Q: The starting design is a 75-residue minibinder against the plasmid stabilization protein ParE from Pseudomonadaceae.

Target: MKYRISAEARQDLADILVYSAQHFGSAARKRYQSLLVSSFNLIAAEPYGPVSLPRDELQEGLRSLYLAHAQRGIPSEQRVGQPRHVVFYRIAADDVIEIVRLLHDLMEPKEHLASPQ

Starting binder: MKKLRFGVAVGGLKMIIWIAESEEEYRFAKEFLRDFARQTGGDPDEVVFEEAESEEEVERIAERVFEEYLRRRRQ

Co-folded model of the target and the binder:
Amino acid sequence: MKYRISAEARQDLADILVYSAQHFGSAARKRYQSLLVSSFNLIAAEPYGPVSLPRDELQEGLRSLYLAHAQRGIPSEQRVGQPRHVVFYRIAADDVIEIVRLLHDLMEPKEHLASPQ
Amino acid sequence: MKKLRFGVAVGGLKMIIWIAESEEEYRFAKEFLRDFARQTGGDPDEVVFEEAESEEEVERIAERVFEEYLRRRRQ
């Protein structure tokens, strides 16, 4: 299974990690990075699993996964305290996982997912 | 001439490609892809970082990396 990370999602990833390093230090950034990677692995393992939410009201085929659900695959001493991001993704036609955006749970998804096709 | 810088990580029968559009993005991609390899049972030192002239070339290189990974895994 292949991952495709959109340009916007790559920027989201960079912004999240820069913010974490600036406010909480490099160790915290590394823990958040590991959690983000864990979430991609969870999506690939269970793309339609019980912690994945359909978000067709935002875009057809879109799904979301709260980052906190990916903590279970991480040793407790290496976990992020309260992860607040949501991964938005879809399964593309050729069984590729498209990572669309990563948004803070306080952001309004409609304002950040309106892709200009 | 503009070349695409990219990375490819493999592990756990999965592959991820990251085409970087800036030096800062490329640095984050390297760390992210190495972590992906570690978490999936791959080898972070085998993560590929290359340049290509097109996305088609990126895909060809990535498929070759993945096929080589599958071949080694069978041994």
């Amino acid at each position: 299974m292949k991952y495709r990370i959109s340009a916007e999602a790559r920027q989201d990833l960079a912004d999240i990690l820069v913010y974490s390093a600036q406010h909480f230090g490099s160790a915290a950034r590394k823990r958040y990075q590991s959690l983000l990677v864990s979430s991609f692995n969870l999506i690939a393992a269970e793309p339609y699993g019980p912690v994945s939410l359909p978000r067709d009201e935002l875009q057809e085929g879109l799904r979301s996964l709260y980052l906190a659900h990916a903590q279970r695959g991480i040793p407790s001493e290496q976990r992020v305290g309260q992860p607040r991001h949501v991964v938005f993704y879809r399964i593309a036609a050729d069984d590729v996982i498209e990572i669309v955006r990563l948004l803070h749970d306080l952001m309004e998804p409609k304002e950040h997912l309106a892709s200009p096709q | 001439m503009k070349k695409l810088r990219f990375g490819v990580a493999v592990g756990g029968l999965k592959m991820i490609i990251w085409i970087a559009e800036s030096e800062e993005e490329y640095r984050f991609a390297k760390e992210f892809l190495r972590d992906f390899a570690r978490q999936t049972g791959g080898d972070p030192d085998e993560v590929v970082f290359e340049e290509a002239e097109s996305e088609e070339e990126v895909e060809r290189i990535a498929e070759r990396v993945f096929e080589e990974y599958l071949r080694r895994r069978r041994q």

How does it sit?

A: All structures and binding effects here are computed, not measured. The binder's second strand pairs with the backbone of target Met1 and Tyr3. Its first helix lays Phe28, Phe32 and Phe36 against the target's helices, while its glutamates form salt bridges with target Lys2 and Arg10.

Q: In the first step, does M15V make it bind more or less avidly?

A: About equally, by prediction. Binder Val15 loses methionine's packing against target Lys2 but keeps the backbone hydrogen bonds to Met1 and Tyr3, suggesting that strand pairing matters more here. Only improvements carry forward, so the start remains the best design so far.

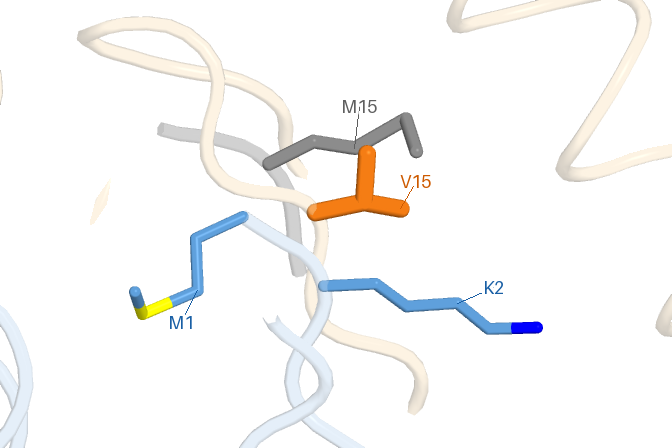
M15V beside target Met1 and Lys2, with the old side chain gray, the new one orange and target residues blue. Here and below, any dashes link polar atoms that lie close in one sampled model; the discussion ignores those that don't recur across predictions.

Q: Would I16S+E25D beat the best design so far?

A: Probably not; it is predicted to fall short. Binder Ile16 rests against target Tyr3, Ile5 and Phe40, and binder Glu25 pairs with target Arg10. The variant has no reliable pose. Lost hydrophobic packing or the acid's shorter reach could be responsible.

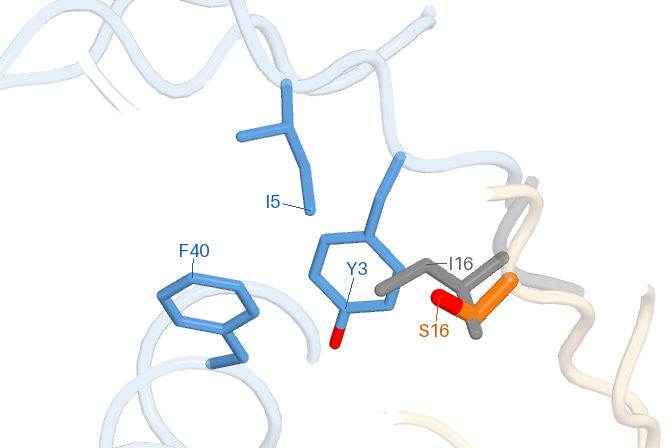
I16S laid onto the earlier pose, with target Tyr3, Ile5 and Phe40.

Q: Does W18Y weaken or strengthen the association?

A: Neither, in the model. Binder Tyr18 keeps tryptophan's packing against target Arg10 and Leu13, touches Ile5 and hydrogen-bonds to the Arg10 backbone, without a clear benefit.

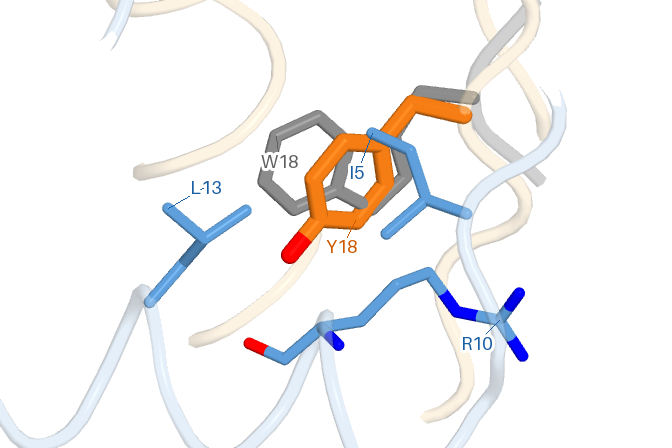
W18Y with target Ile5, Arg10 and Leu13.

Q: Does W18F make a better or worse binder?

A: A worse one, by prediction, with no dependable placement against target Arg10 and Leu13. Since tyrosine is tolerated, this position may prefer an aromatic side chain that can also donate a hydrogen bond.

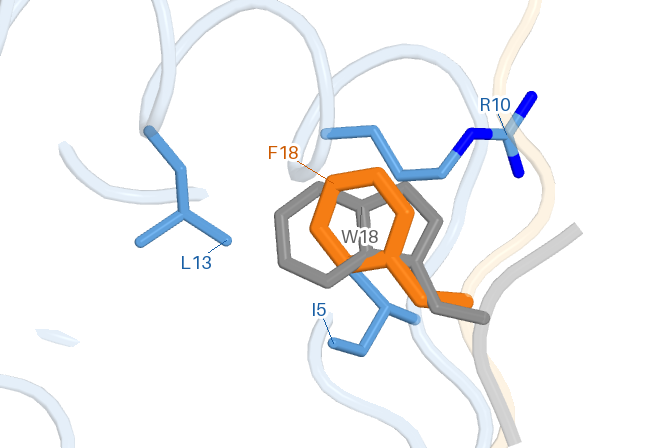
W18F with target Ile5, Arg10 and Leu13.

Q: Does the E31A variant bind more tightly?

A: No, predicted binding is essentially unchanged. Binder residue 31 hydrogen-bonds to target Gln33 through its backbone, which alanine also does.

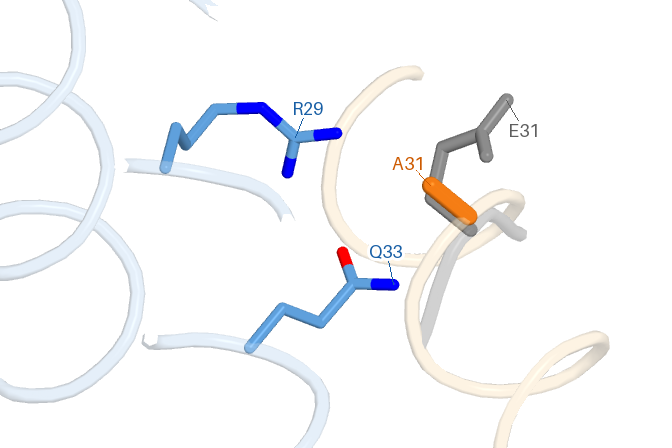
E31A with target Arg29 and Gln33.

Q: Does M15E+W18Q bind more tightly or more loosely?

A: More loosely, in the model, and its pose is uncertain. Polar side chains replace the methionine against target Lys2 and the tryptophan against target Arg10 and Leu13. Losing the ring may hurt, but neither mutation is tested alone.

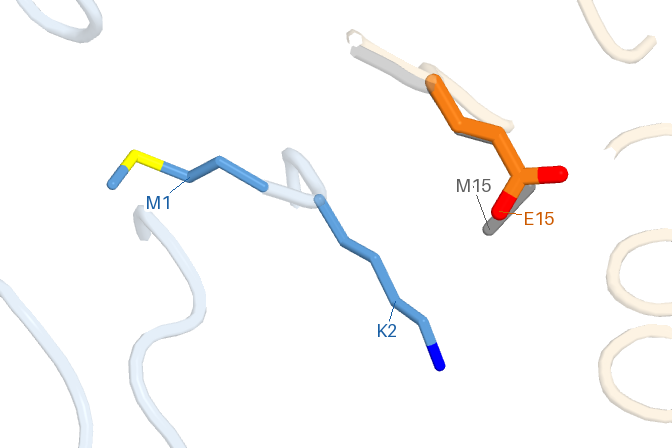
M15E laid onto the earlier pose, with target Met1 and Lys2.

Q: Would E63P come out ahead?

A: Probably not; the predictions are about even. The binder's second helix loses a salt bridge to target Lys2, which therefore seems dispensable. Proline usually strains a helix, but no binding penalty shows here.

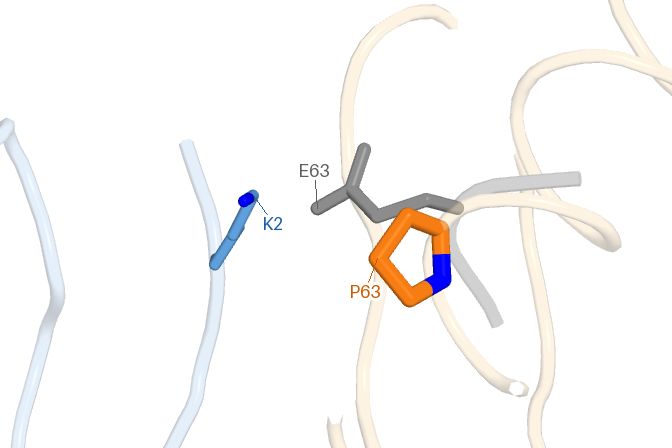
E63P with target Lys2.

Q: Is the K14W variant more or less avid?

A: Less avid, by prediction. Binder Lys14 lies against target Tyr3 and Ala44. The variant cannot be placed reliably; perhaps the bulky indole fits poorly where a flexible chain sits.

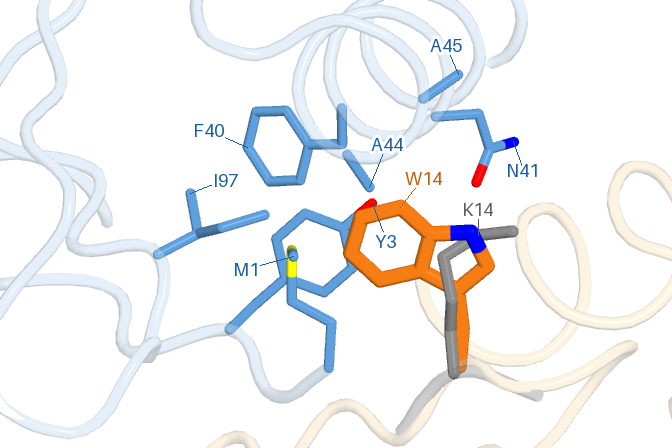
K14W laid onto the earlier pose, with target residues including Tyr3, Asn41 and Ala44.

Q: Does F32I strengthen or weaken the association?

A: It weakens the modelled association. Binder Phe32 nestles among target Gln33, Leu36, Val37 and Phe40. The new contacts are uncertain, but shorter, branched isoleucine may underfill this largely hydrophobic patch.

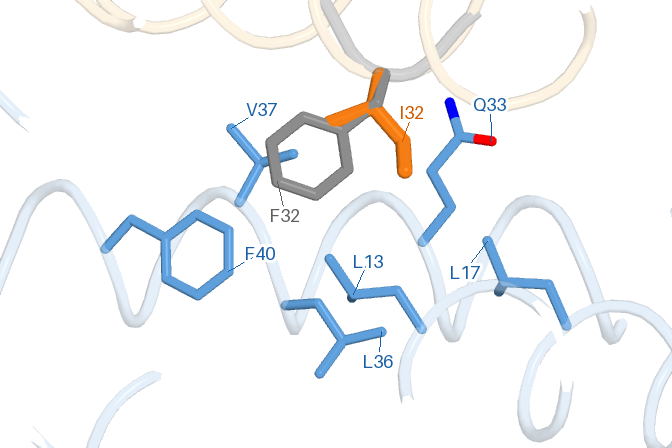
F32I with target residues including Gln33, Leu36, Val37 and Phe40.

Q: Is F32R better or worse?

A: Far worse, as computed, with no trustworthy pose. Arginine would put a charge into that same patch, probably at a high cost in lost hydration.

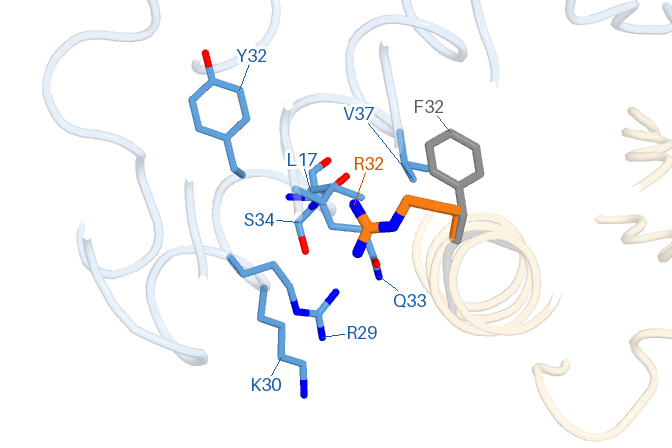
F32R laid onto the earlier pose, with target residues including Leu17, Gln33 and Val37.

Q: Does K14Y+T40N tighten binding?

A: No, predicted binding stays comparable. Binder Tyr14 keeps the packing against target Tyr3 and Ala44 and adds Met1. Binder Asn40 hydrogen-bonds to target Asn41, which threonine only grazes. Binder Gln39 also gains a bond to Asn41 but loses its bond to the target's Ser38 backbone.

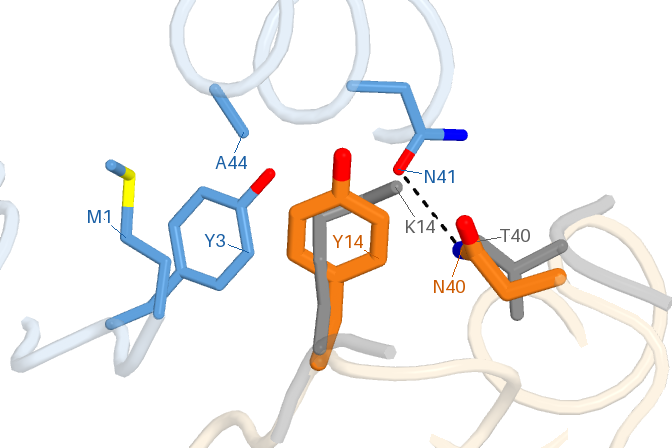
K14Y+T40N with target Met1, Tyr3, Asn41 and Ala44.

Q: Does V8I+Q39K hold the target more tightly or more loosely?

A: More loosely, by prediction, and the pose is unresolved. Binder Val8 has no steady target contact, whereas binder Gln39 bonds to the backbone of target Ser34 and Ser38. Losing that amide is a plausible cause, though V8I could contribute.

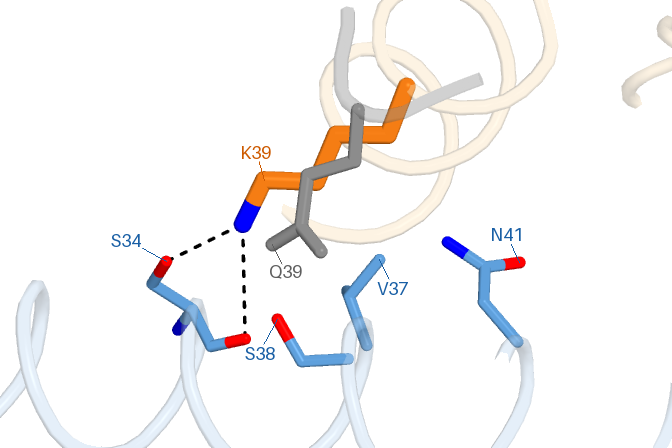
Q39K with target Ser34, Val37, Ser38 and Asn41.

Q: Does K14R+T40N bind more or less avidly?

A: More avidly, in the model, so it becomes the best design so far. Binder Arg14 packs against target Tyr3 and Ala44 as lysine does, while binder Asn40 and Gln39 gain hydrogen bonds to target Asn41. Alongside Asn40, arginine seems to suit position 14 better than tyrosine, but neither mutation's effect alone is known.

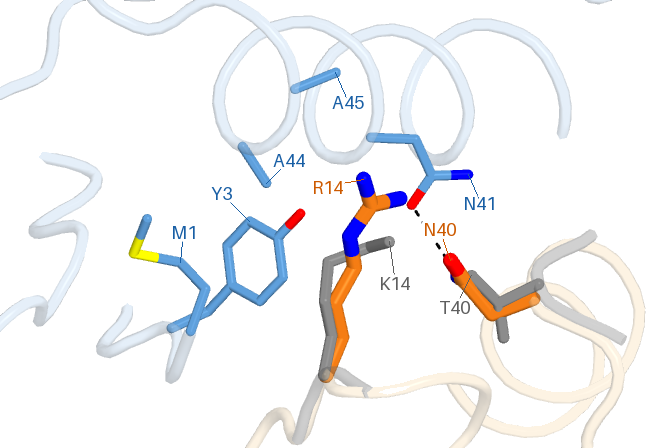
K14R+T40N with target Met1, Tyr3, Asn41, Ala44 and Ala45.

Q: Would adding L13D beat that design?

A: Most likely, yes; predicted binding improves, and the mutation is kept. This binder loop residue retains its backbone bond to target Met1, and binder Asp35 gains a hydrogen bond to target Gln33. That bond also appears with the neutral W18Y and E31A, so the contacts leave the gain unexplained.

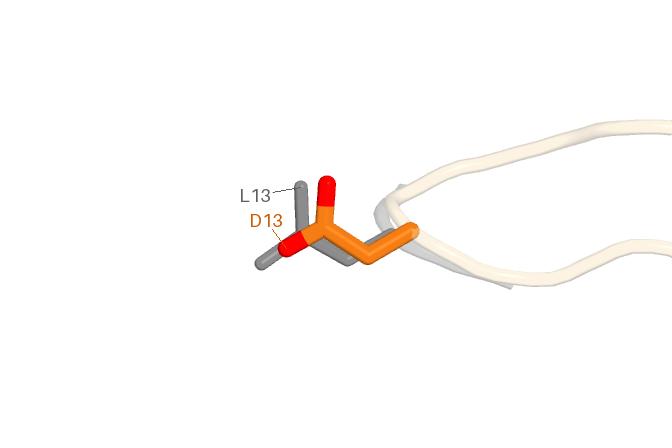
L13D, with no target residue close enough to be drawn.

Q: Does F36L weaken or strengthen the association?

A: It greatly weakens the predicted association. Binder Phe36 touches both Tyr3 on the target's strand and Val37 on its helix. Leucine yields no reliable pose and may be too small to span them.

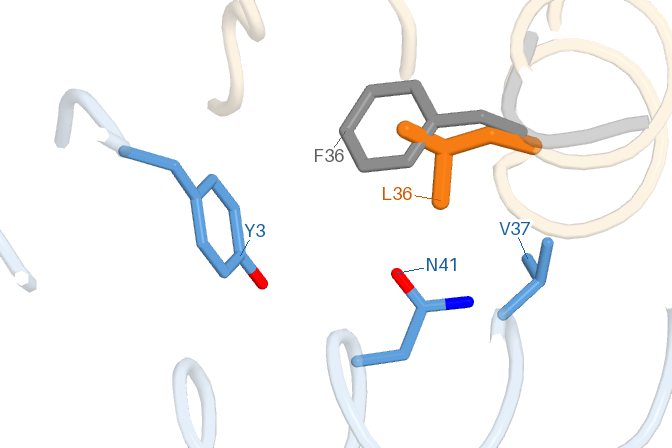
F36L with target Tyr3, Val37 and Asn41.

Q: Does F36I make a better or worse binder?

A: A far worse one, as computed, again without a settled pose. Hydrophobicity alone seems insufficient between target Tyr3 and Val37; a flat ring probably matters.

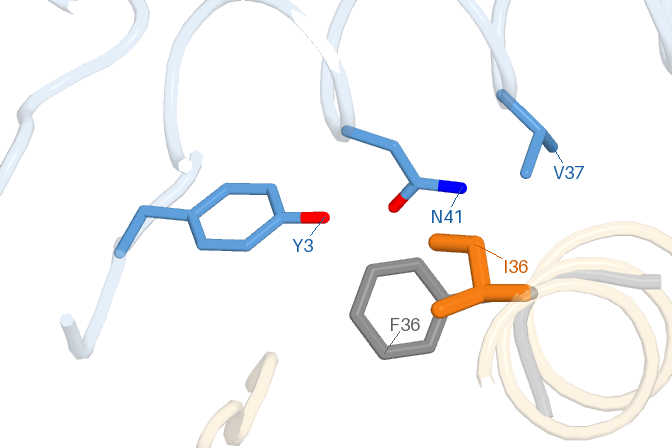
F36I with target Tyr3, Val37 and Asn41.

Q: Does F28I bind more tightly than the best design so far?

A: Yes, far more tightly by prediction, and it carries forward. Binder Phe28 lies against target Leu17, Val18 and Arg29, whereas isoleucine sits against Ala14 and Leu17. The smaller side chain may let the helices fit more snugly, even though binder Glu24 now approaches the like-charged target Asp15.

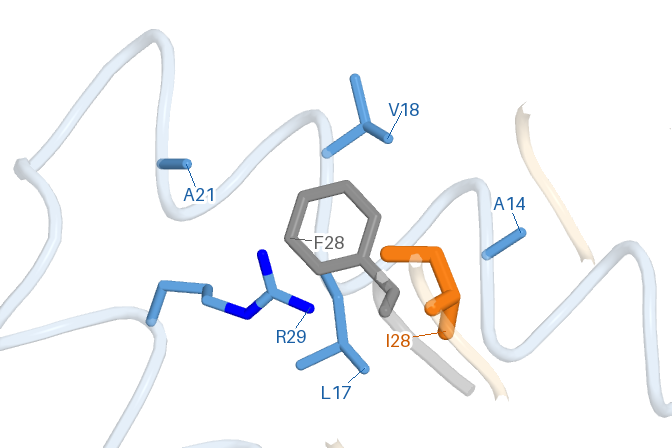
F28I with target Ala14, Leu17, Val18, Ala21 and Arg29.

Q: Is binding tighter or looser with F36W?

A: Looser, in the model. Tryptophan keeps the contacts with target Tyr3 and Val37, but binder Arg14 loses its packing against Tyr3. The larger ring may crowd that junction.

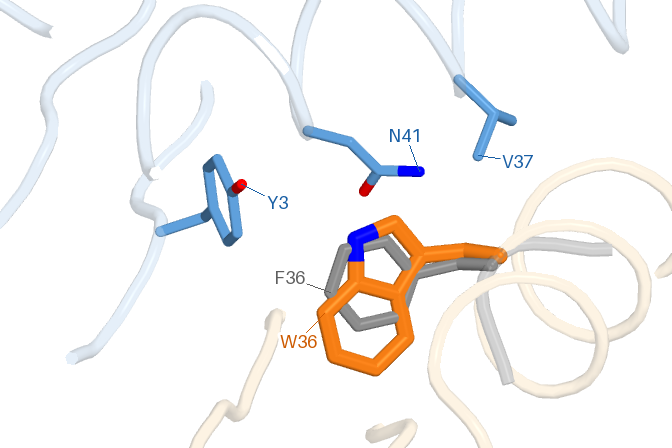
F36W with target Tyr3, Val37 and Asn41.

Q: Does the Q39R variant bind more or less avidly?

A: Less avidly, by prediction. Binder Arg39 keeps the contacts with target Ser34 and Val37 but trades a hydrogen bond to Asn41 for one to Ser38. A neutral amide may suit this spot better than a long, positive side chain.

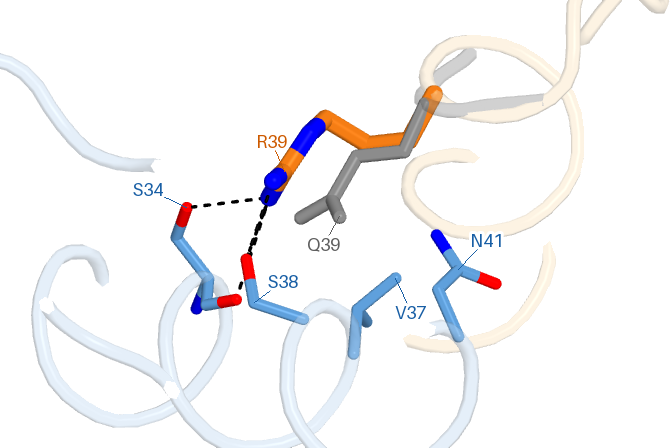
Q39R with target Ser34, Val37, Ser38 and Asn41.

Q: Which design is best overall?

A: The one carrying L13D+K14R+F28I+T40N, which has a confidently modelled interface and is predicted to bind far better than the start.

Final binder: MKKLRFGVAVGGDRMIIWIAESEEEYRIAKEFLRDFARQNGGDPDEVVFEEAESEEEVERIAERVFEEYLRRRRQ

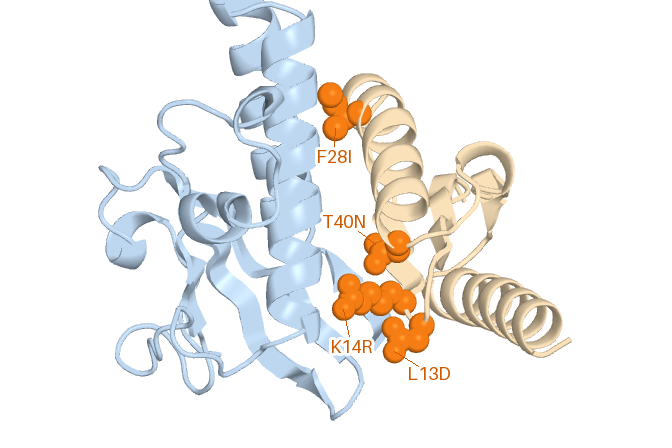
The final complex, with the target pale blue, the binder pale orange and side chains that differ from the start as orange spheres.

Q: What does this target want from a binder?

A: The predictions favor a strand paired with target Met1 and Tyr3, beside a helix whose hydrophobic side chains are closely matched in shape. On the binder's strand, that means keeping Ile16 against target Tyr3, Ile5 and Phe40, with tryptophan or tyrosine at 18. On its helix, it means compact Ile28 against target Ala14 and Leu17, and phenylalanines at 32 and 36 around target Val37.

Around that core, they favor binder Asp13, Arg14 together with Asn40, and Gln39, with both amides facing target Asn41. Binder Glu21 and Glu25 remain paired with target Arg10, though neither is tested alone. Binder positions 15, 31 and 63 tolerate the single mutations tried.

The predictions argue most strongly against arginine at binder position 32 and leucine or isoleucine at 36. They also disfavor isoleucine at 32, tryptophan at 14 or 36, phenylalanine at 18 and arginine at 39.